# Designing a nanobody against the acidic face of a barstar-like protein

A single tryptophan stands out at this site: it is the one loop residue in a surface built otherwise from helices, and it borders a dense patch of acids. The target is a barstar (barnase inhibitor) domain-containing protein from Gallionellaceae. Barstar itself is known as the tight-binding inhibitor of the ribonuclease barnase. The binder is a nanobody, numbered sequentially along the chain shown. Structures and binding outcomes alike are computed here; none has been measured.

Target sequence: MSGLCARLMKVSEAGVYRLNCSLDDLLNSADVNGFAVFEAKLPQGATKGEVLAELARVIKAPDWFGSNWDALIDSLCDLSWRPAPGYILLLSGDAPAKEELHEIFEAVVIFWKTQGRPFWIFYI

Starting design: EVQLVESGGGVVQPGGSLRLSCVASRIRLRAYLRAWYRQTPGNQRDWLATITRMGRTYYADSVKGRFTVSRDNAKNTVYLQMNSLRPEDTALYYCRDMLKDYWGQGTLVTVSS

Structure prediction before any mutation:
């Protein structure tokens, strides 16, 4: 198990990637390190609303979650209801508004780097 | 195409206060995740504070209790209120838009007696 899946604890390497190791290896490494894992599964042709709903569901967003991009980034930068030494978001399926979502994910990664905790996003 | 402009830097005595501003002059009305950093010569930029569009704030340990970040979304402006300033706070202060990864040119703060 070489590559990024073996280096989950390295904050400087956290980012947005296409998964290139087995999912089982990733999940085992996450479990050993106590990482929170969020697995989002988008239906084909998912709408913006469906993306927001699936992400809110997998992170167990609190009742105050508004269904918009601002609320999403605030929730992903909070996660006080799911404390962990690091985070992994797995994303499968077809996501609309790919530029906005990618920008949000990059901002979330940078934010958690400032907090000394890795946030990994893997497309599977 | 975000243009970020910092202002409010200057020379101040130890124990003094300054308020920095960061204005985004070409951003649409979309929300932005904004951060303050500072840099001394020969060193990397150090993260200080972040504010979300919804007003949640986060601080580096070195500035907690002394610095306060706030925002005025109508003016597309983020502020850094710096109190109890120390000589080690002397630095070039930068604003960053973390959604687009844009930086301003910086504003210089000098704390000396």
């Amino acid at each position: 198990m070489s590559g990024l899946c073996a280096r989950l604890m390295k904050v400087s390497e956290a980012g947005v990637y296409r998964l290139n190791c087995s999912l089982d290896d990733l999940l085992n490494s996450a479990d050993v390190n106590g990482f929170a894992v969020f697995e989002a599964k988008l239906p084909q042709g998912a709408t913006k609303g469906e993306v927001l709903a699936e992400l809110a569901r997998v992170i167990k967003a609190p009742d105050w979650f508004g269904s918009n991009w601002d609320a999403l980034i605030d929730s992903l930068c909070d996660l006080s209801w799911r404390p962990a030494p690091g985070y992994i978001l797995l994303l499968s399926g077809d996501a609309p508004a790919k530029e906005e979502l990618h920008e949000i994910f990059e901002a979330v990664v940078i934010f958690w780097k400032t907090q000394g905790r890795p946030f990994w996003i893997f497309y599977i | 195409e975000v243009q970020l402009v910092e202002s409010g830097g200057g020379v101040v005595q130890p124990g003094g206060s300054l308020r920095l501003s960061c204005v985004a002059s070409r951003i649409r009305l979309r929300a932005y995740l904004r951060a303050w950093y500072r840099q001394t010569p020969g060193n990397q930029r150090d993260w200080l504070a972040t504010i979300t569009r919804m007003g949640r704030t986060y601080y580096a340990d070195s500035v907690k209790g002394r610095f306060t970040v706030s925002r005025d979304n109508a003016k597309n402006t983020v502020y850094l209120q710096m109190n109890s300033l120390r000589p080690e706070d002397t630095a070039l202060y930068y604003c960053r838009d973390m959604l687009k990864d844009y930086w301003g040119q910086g504003t210089l703060v000098t704390v000396s007696s």

The tryptophan is W64. Around it the target presents D70, D74 and D78, with E103 further along, while I73, A107, I110 and F111 form an oily strip. The starting nanobody meets both features. In CDR2, R53 forms a salt bridge with D70, and R56 forms one with D78 while packing on W64. In CDR3, K100 pairs with E103 and M98 rests on I110. Each trial below mutates the current reference, which changes only when a variant is predicted to be better.

## Trial 1: M54R/M98D

The double mutation M54R/M98D is predicted to be neutral, so the starting design remains the reference. In CDR2, M54 packs on the target's D70 and D74; R54 keeps both contacts and adds a salt bridge with D74. In CDR3, M98 sits against I110, whereas D98 makes only faint contact with A107. The binder's Y58 also loses its hydrogen bond to the backbone of C77. Perhaps the charge gained at 54 is offset by the oily contact lost at 98.

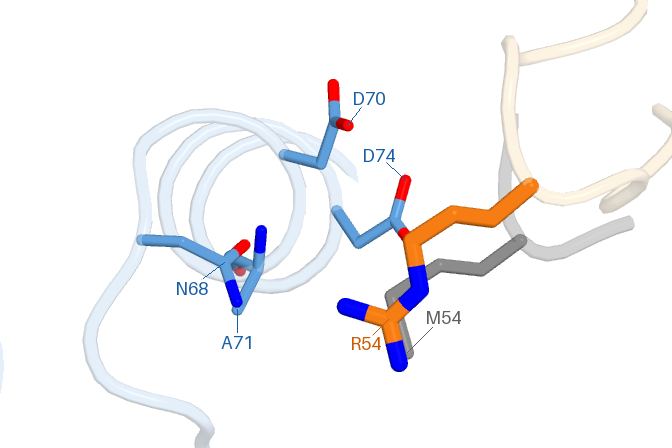
Close-up of M54R near the target's D70 and D74, with the old side chain gray, the new one orange and target residues blue. The close-ups each come from a single predicted structure, whose polar contacts are dashed; some don't hold up in repeat predictions, and the text doesn't count them.

## Trial 2: R56N/R96F/M98V/L99R

This set, one mutation in CDR2 and three in CDR3, is predicted to impair binding, and the reference stands. In the reference, R56 packs on W64 and D78 and forms a salt bridge with D78. R96 lightly touches I110, M98 packs on it, and L99 lies against E103. The model finds no reliable placement for the variant, so its new contacts are unknown. One plausible factor is that N56 has no charge to offer D78, but four mutations together leave the blame unassigned.

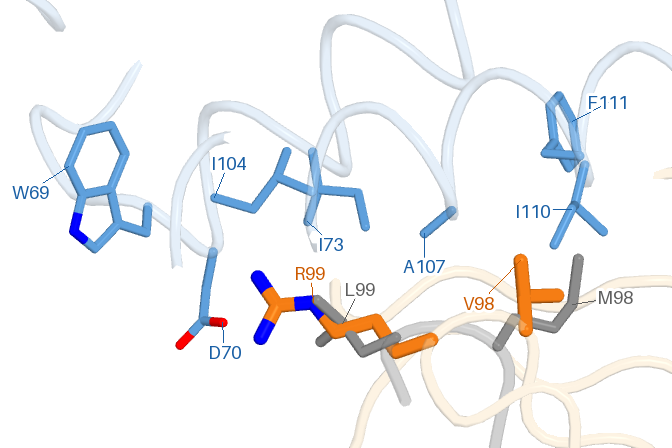
Close-up of M98V and L99R, with I73, A107, I110 and F111 among the target residues drawn.

## Trial 3: T52R/R53F/M98V

Binding is expected to suffer from T52R/R53F/M98V, and the reference is kept. Before the change, T52 in CDR2 hydrogen-bonds to D74, its neighbor R53 forms a salt bridge with D70, and M98 in CDR3 packs on I110. The variant's pose is too uncertain to read. The old contacts give no clear reason either: R52 brings a charge that should suit the acids, while F53 removes one.

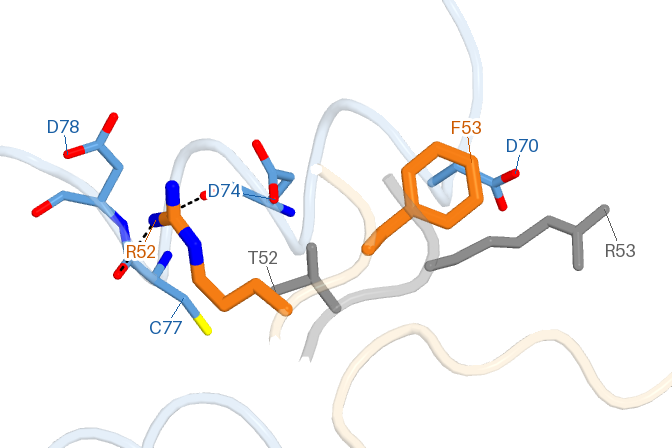
Close-up of T52R and R53F beside the target's D70, D74, C77 and D78.

## Trial 4: R30L/T50R/M98K

The combination R30L/T50R/M98K is predicted to diminish binding, leaving the reference unchanged. R30 in CDR1 packs on E100, T50 in CDR2 lightly touches F111, and M98 in CDR3 packs on I110. No trustworthy interface emerges for the variant. A likely difficulty is that R50 and K98 bring charge to places where the target offers the oily F111 and I110.

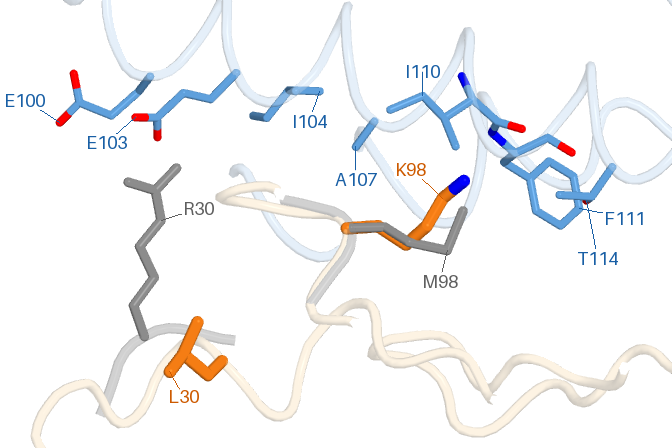
Close-up of M98K and R30L, the variant laid onto the earlier design's pose, with E100, I110 and F111 among the target residues drawn.

## Trial 5: L33D/R56S

L33D/R56S is expected to hurt binding, so the reference holds. L33 in CDR1 packs on I73 and A107, and R56 in CDR2 packs on W64 and D78 while pairing with D78. Again the modelled pose of the variant can't be relied on. Both mutations make the binder more negative, which probably suits an acidic target poorly.

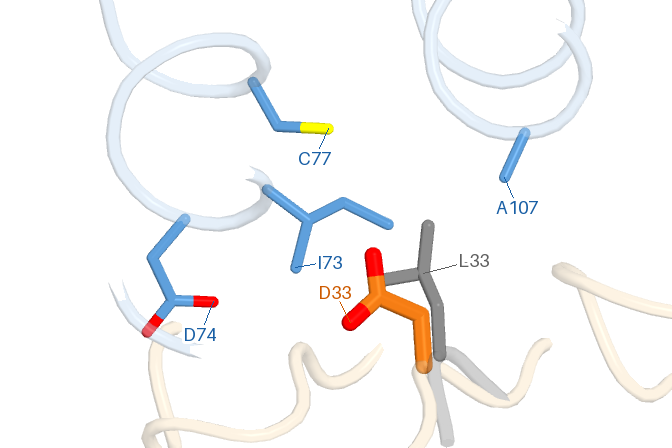
Close-up of L33D, the variant laid onto the earlier design's pose, near the target's I73, D74, C77 and A107.

## Trial 6: M54R/Y58H

Within CDR2, M54R/Y58H is predicted to improve binding and becomes the new reference. M54 packs on D70 and D74; R54 packs on W64 and D74. Y58 packs on F111 and hydrogen-bonds to the backbone of C77; H58 loses that bond but packs on both F111 and Q115. Nearby, the binder's Y32 gains a hydrogen bond to D70, R53 moves its salt bridge from D70 to D74, and T52 loses its hydrogen bond to D74. A positive R54 plausibly suits this acidic patch, though Y58H shares any credit.

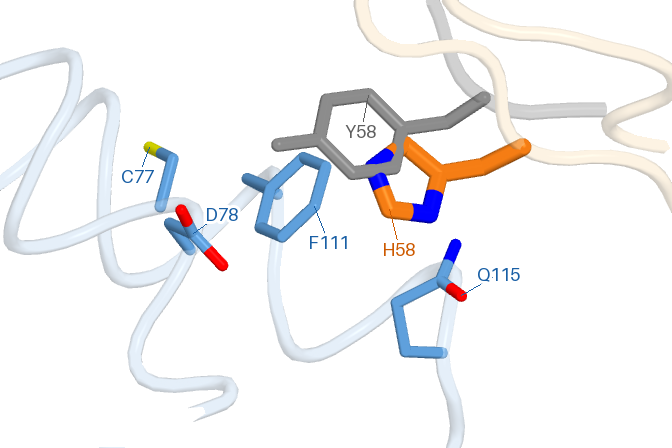
Close-up of Y58H beside the target's C77, D78, F111 and Q115.

## Trial 7: R53M/M98L

For R53M/M98L the prediction is no real change, and the reference stays. R53 in CDR2 packs on D70 and D74 and forms a salt bridge with D74, while M53 only grazes the two acids. In CDR3, L98 packs on I110 just as M98 does, as expected when one nonpolar side chain replaces another. Why losing the salt bridge at 53 carries no visible penalty is not clear from the contacts.

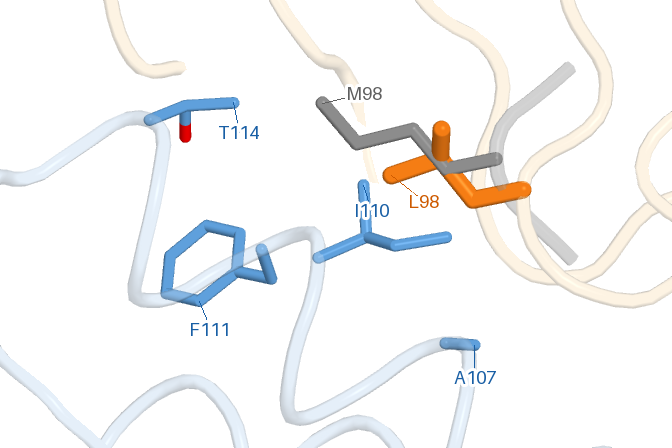
Close-up of M98L near the target's A107, I110, F111 and T114.

## Trial 8: R53M/H58V/D101N

R53M/H58V/D101N is predicted to be beneficial and is carried forward as the reference. In CDR2, R53 gives up its salt bridge with D74, and the backbone of M53 hydrogen-bonds to D74 instead. V58 keeps the contacts of H58 with F111 and Q115. Residue 101 in CDR3 has no steady target contact before or after. Nonpolar V58 may suit F111 better than histidine does, but the three mutations are not separated.

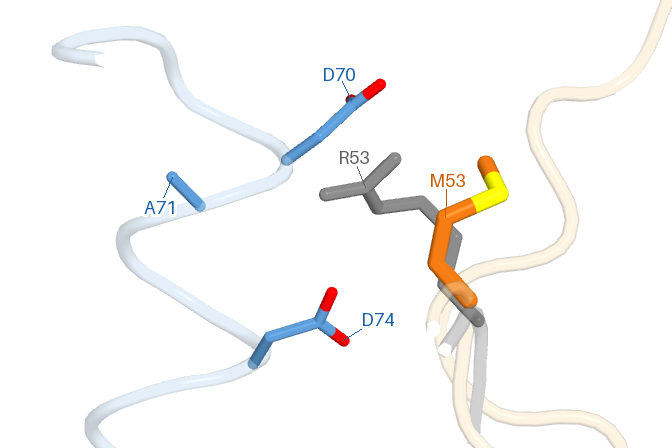
Close-up of R53M beside the target's D70, A71 and D74.

## Trial 9: L33Y/T50I/R54N/R56H

This quadruple mutation is predicted to impair binding severely, and the reference is retained. L33 in CDR1 packs on I73, C77, A107 and F111, and T50 in CDR2 packs on F111. R54 packs on W64 and D74 and pairs with D78; R56 also pairs with D78, and its side chain hydrogen-bonds to the backbone of C77. The variant yields no dependable pose. Replacing two arginines that face D78 probably weakens the charge match, though L33Y and T50I may contribute.

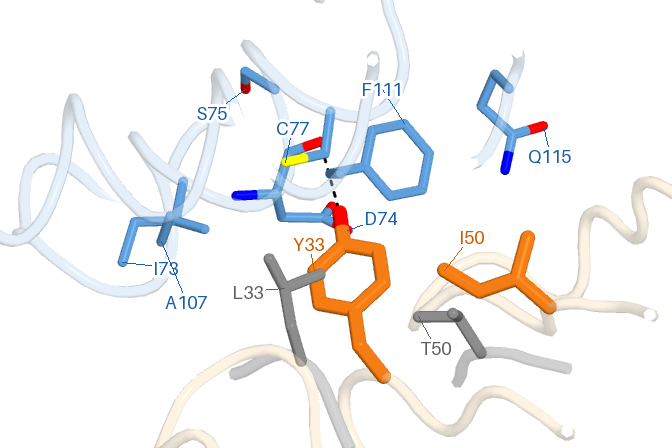
Close-up of L33Y and T50I, with I73, C77, A107 and F111 among the target residues drawn.

## Trial 10: R30G/Y32K/M53R/V58H

R30G/Y32K/M53R/V58H is expected to hurt binding greatly; the reference does not move. In CDR1, R30 has only a faint contact with D70, which G30 loses, while Y32 exchanges a hydrogen bond to D70 for K32's salt bridge with the same residue. In CDR2, R53 regains a salt bridge with D74, and H58 touches F111 and Q115 as V58 does. These contacts look sound, so they don't explain the large loss.

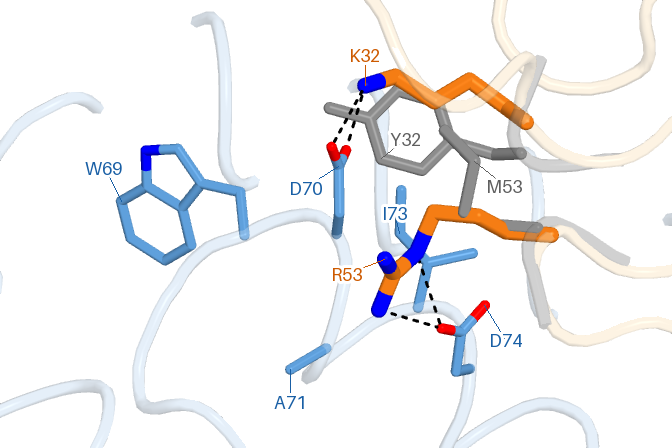
Close-up of M53R and Y32K near the target's D70, I73 and D74.

## Trial 11: Y32K/M98L

Y32K/M98L is predicted to boost binding, and it becomes the reference. In CDR1, Y32 hydrogen-bonds to D70 and packs on D70 and I73; K32 packs on D70 and forms a salt bridge with it. In CDR3, M98 packs on I110, and L98 reaches both I110 and F111. The binder's L33 loses its contact with I73. The positive charge of K32 beside D70 is a reasonable explanation, with M98L a possible partner.

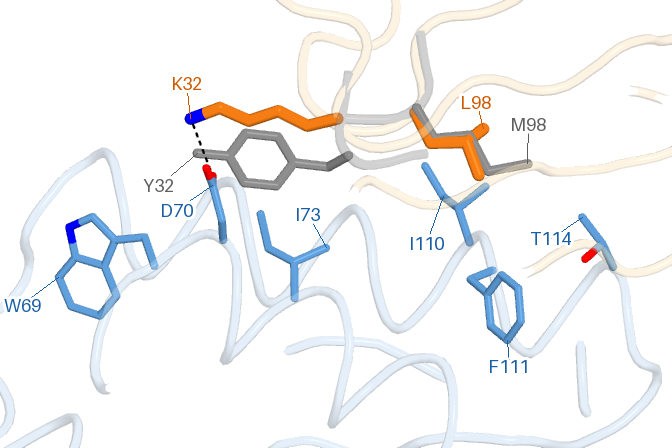
Close-up of M98L and Y32K, with D70, I73, I110 and F111 among the target residues drawn.

## Trial 12: L29D/R34M/L99V

The prediction for L29D/R34M/L99V is neutral, so the reference remains. Residues 29 and 34 in CDR1 have no steady target contact in either version. In CDR3, L99 packs on I73, E103 and I104, while the smaller V99 packs on A107. K32 and L33 now pack on I73, but L98 loses F111. These gains and losses may simply balance.

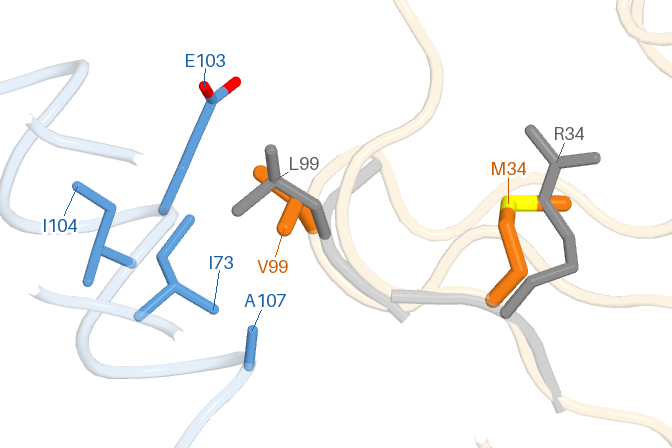
Close-up of L99V and R34M near the target's I73, E103, I104 and A107.

## Trial 13: R28T/L99V

R28T/L99V makes no predicted difference, and the reference is unchanged. Residue 28 in CDR1 stays clear of the target in both versions. In CDR3, V99 only skims I73, E103 and A107, where L99 packs on I73, E103 and I104. L33 picks up I73, which may compensate for the smaller side chain at 99.

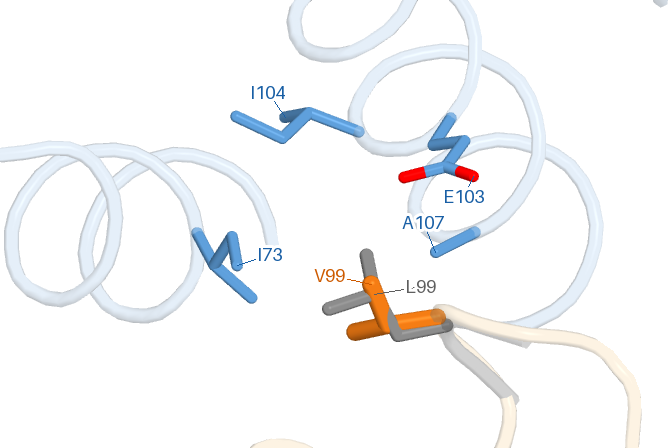
Close-up of L99V beside the target's I73, E103, I104 and A107.

## Trial 14: R28T/A31I/R34M/L99V

R28T/A31I/R34M/L99V is predicted to improve binding and replaces the reference. Residues 28, 31 and 34, all in CDR1, lack steady target contact before and after. V99 again has only light contacts with I73, E103 and A107, and L33 again gains I73. These are the contacts of R28T/L99V alone, so they can't explain the gain. It appears only with A31I and R34M added, and neither is tested by itself.

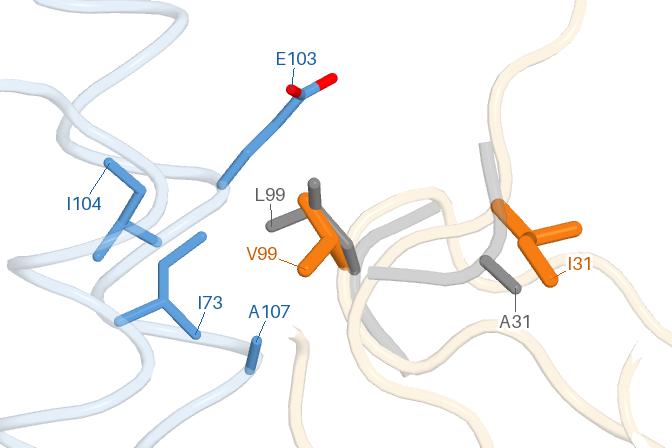
Close-up of L99V and A31I near the target's I73, E103, I104 and A107.

## Trial 15: M53R/V58H

The CDR2 pair M53R/V58H is predicted to be strongly deleterious, and the reference is kept. M53 packs on D70, I73 and D74, with a backbone hydrogen bond to D74; R53 packs on D70 and D74 and forms a salt bridge with D74. V58 packs on F111, and H58 adds Q115. Elsewhere, L33 exchanges I73 for F111, V99 gains I73, R54 loses its backbone hydrogen bond to D74, and L98 loses F111. Perhaps the less oily pair fits the strip around I73 and F111 poorly.

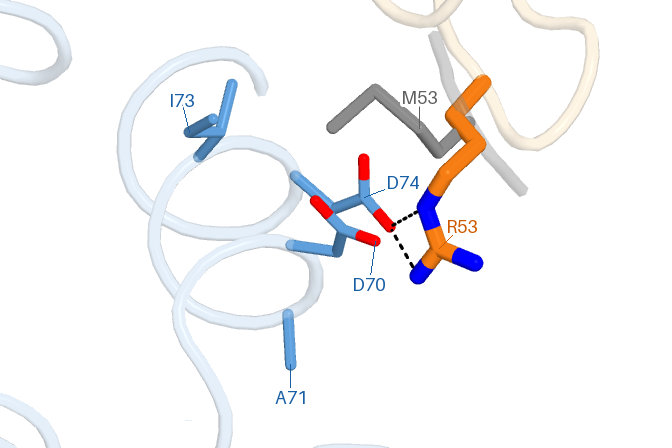
Close-up of M53R beside the target's D70, A71, I73 and D74.

## Trial 16: T52H/R54Y/K100I

T52H/R54Y/K100I is expected to weaken binding, so the reference stays. In CDR2, T52 lightly touches D74, whereas H52 packs on D74, C77 and D78. Y54 retains R54's packing and backbone hydrogen bond to D74 but loses W64. In CDR3, K100 packs on E103 and forms a salt bridge with it; I100 has no steady contact. R56 also loses its hydrogen bond to the backbone of C77. Removing two positive charges from an acidic interface is a likely cost.

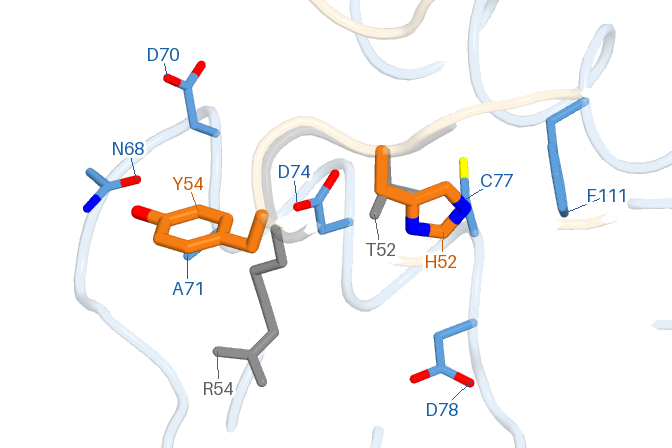
Close-up of R54Y and T52H, with D70, D74, C77 and D78 among the target residues drawn.

## The final design

The best design overall is the variant from trial 14, which is predicted to bind far better than the starting one.

Final design: EVQLVESGGGVVQPGGSLRLSCVASRITLRIKLMAWYRQTPGNQRDWLATITMRGRTVYADSVKGRFTVSRDNAKNTVYLQMNSLRPEDTALYYCRDLVKNYWGQGTLVTVSS

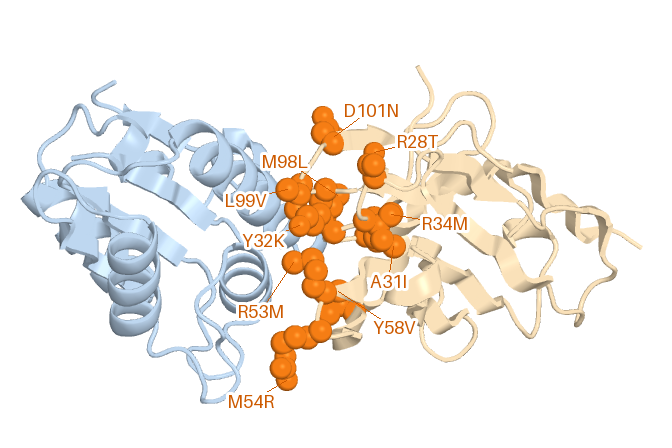
The whole final complex, with the target pale blue, the binder pale orange, and the side chains that differ from the start shown as orange spheres.

## What this target wants from a binder

The predictions favor positive side chains facing the acids. In the final model, K32 pairs with D70, R56 with D78 and K100 with E103, while R54 packs on W64 and D74. Every trial that replaces R56 or K100, or removes R54 once it is in place, is predicted to lose, though always alongside other mutations.

They also favor nonpolar side chains along the oily strip: L33 on I73, V58 on F111, and L98 on I110 and F111. Aspartate or tyrosine at 33 appears only in losing sets. At 98, lysine and valine do too, whereas aspartate comes out neutral beside M54R. Position 99 tolerates valine in place of leucine, while L99R occurs only in a losing set.

Charge is not the answer everywhere. Restoring R53 and H58 together is predicted to be very costly despite a new salt bridge with D74, so M53 and V58 are best kept as a pair. T50, which packs on F111, is also best left alone, since arginine and isoleucine there both fall in losing sets.

Finally, contacts are an incomplete guide. The gain with A31I and R34M comes without any steady contact from either residue, and its cause remains open.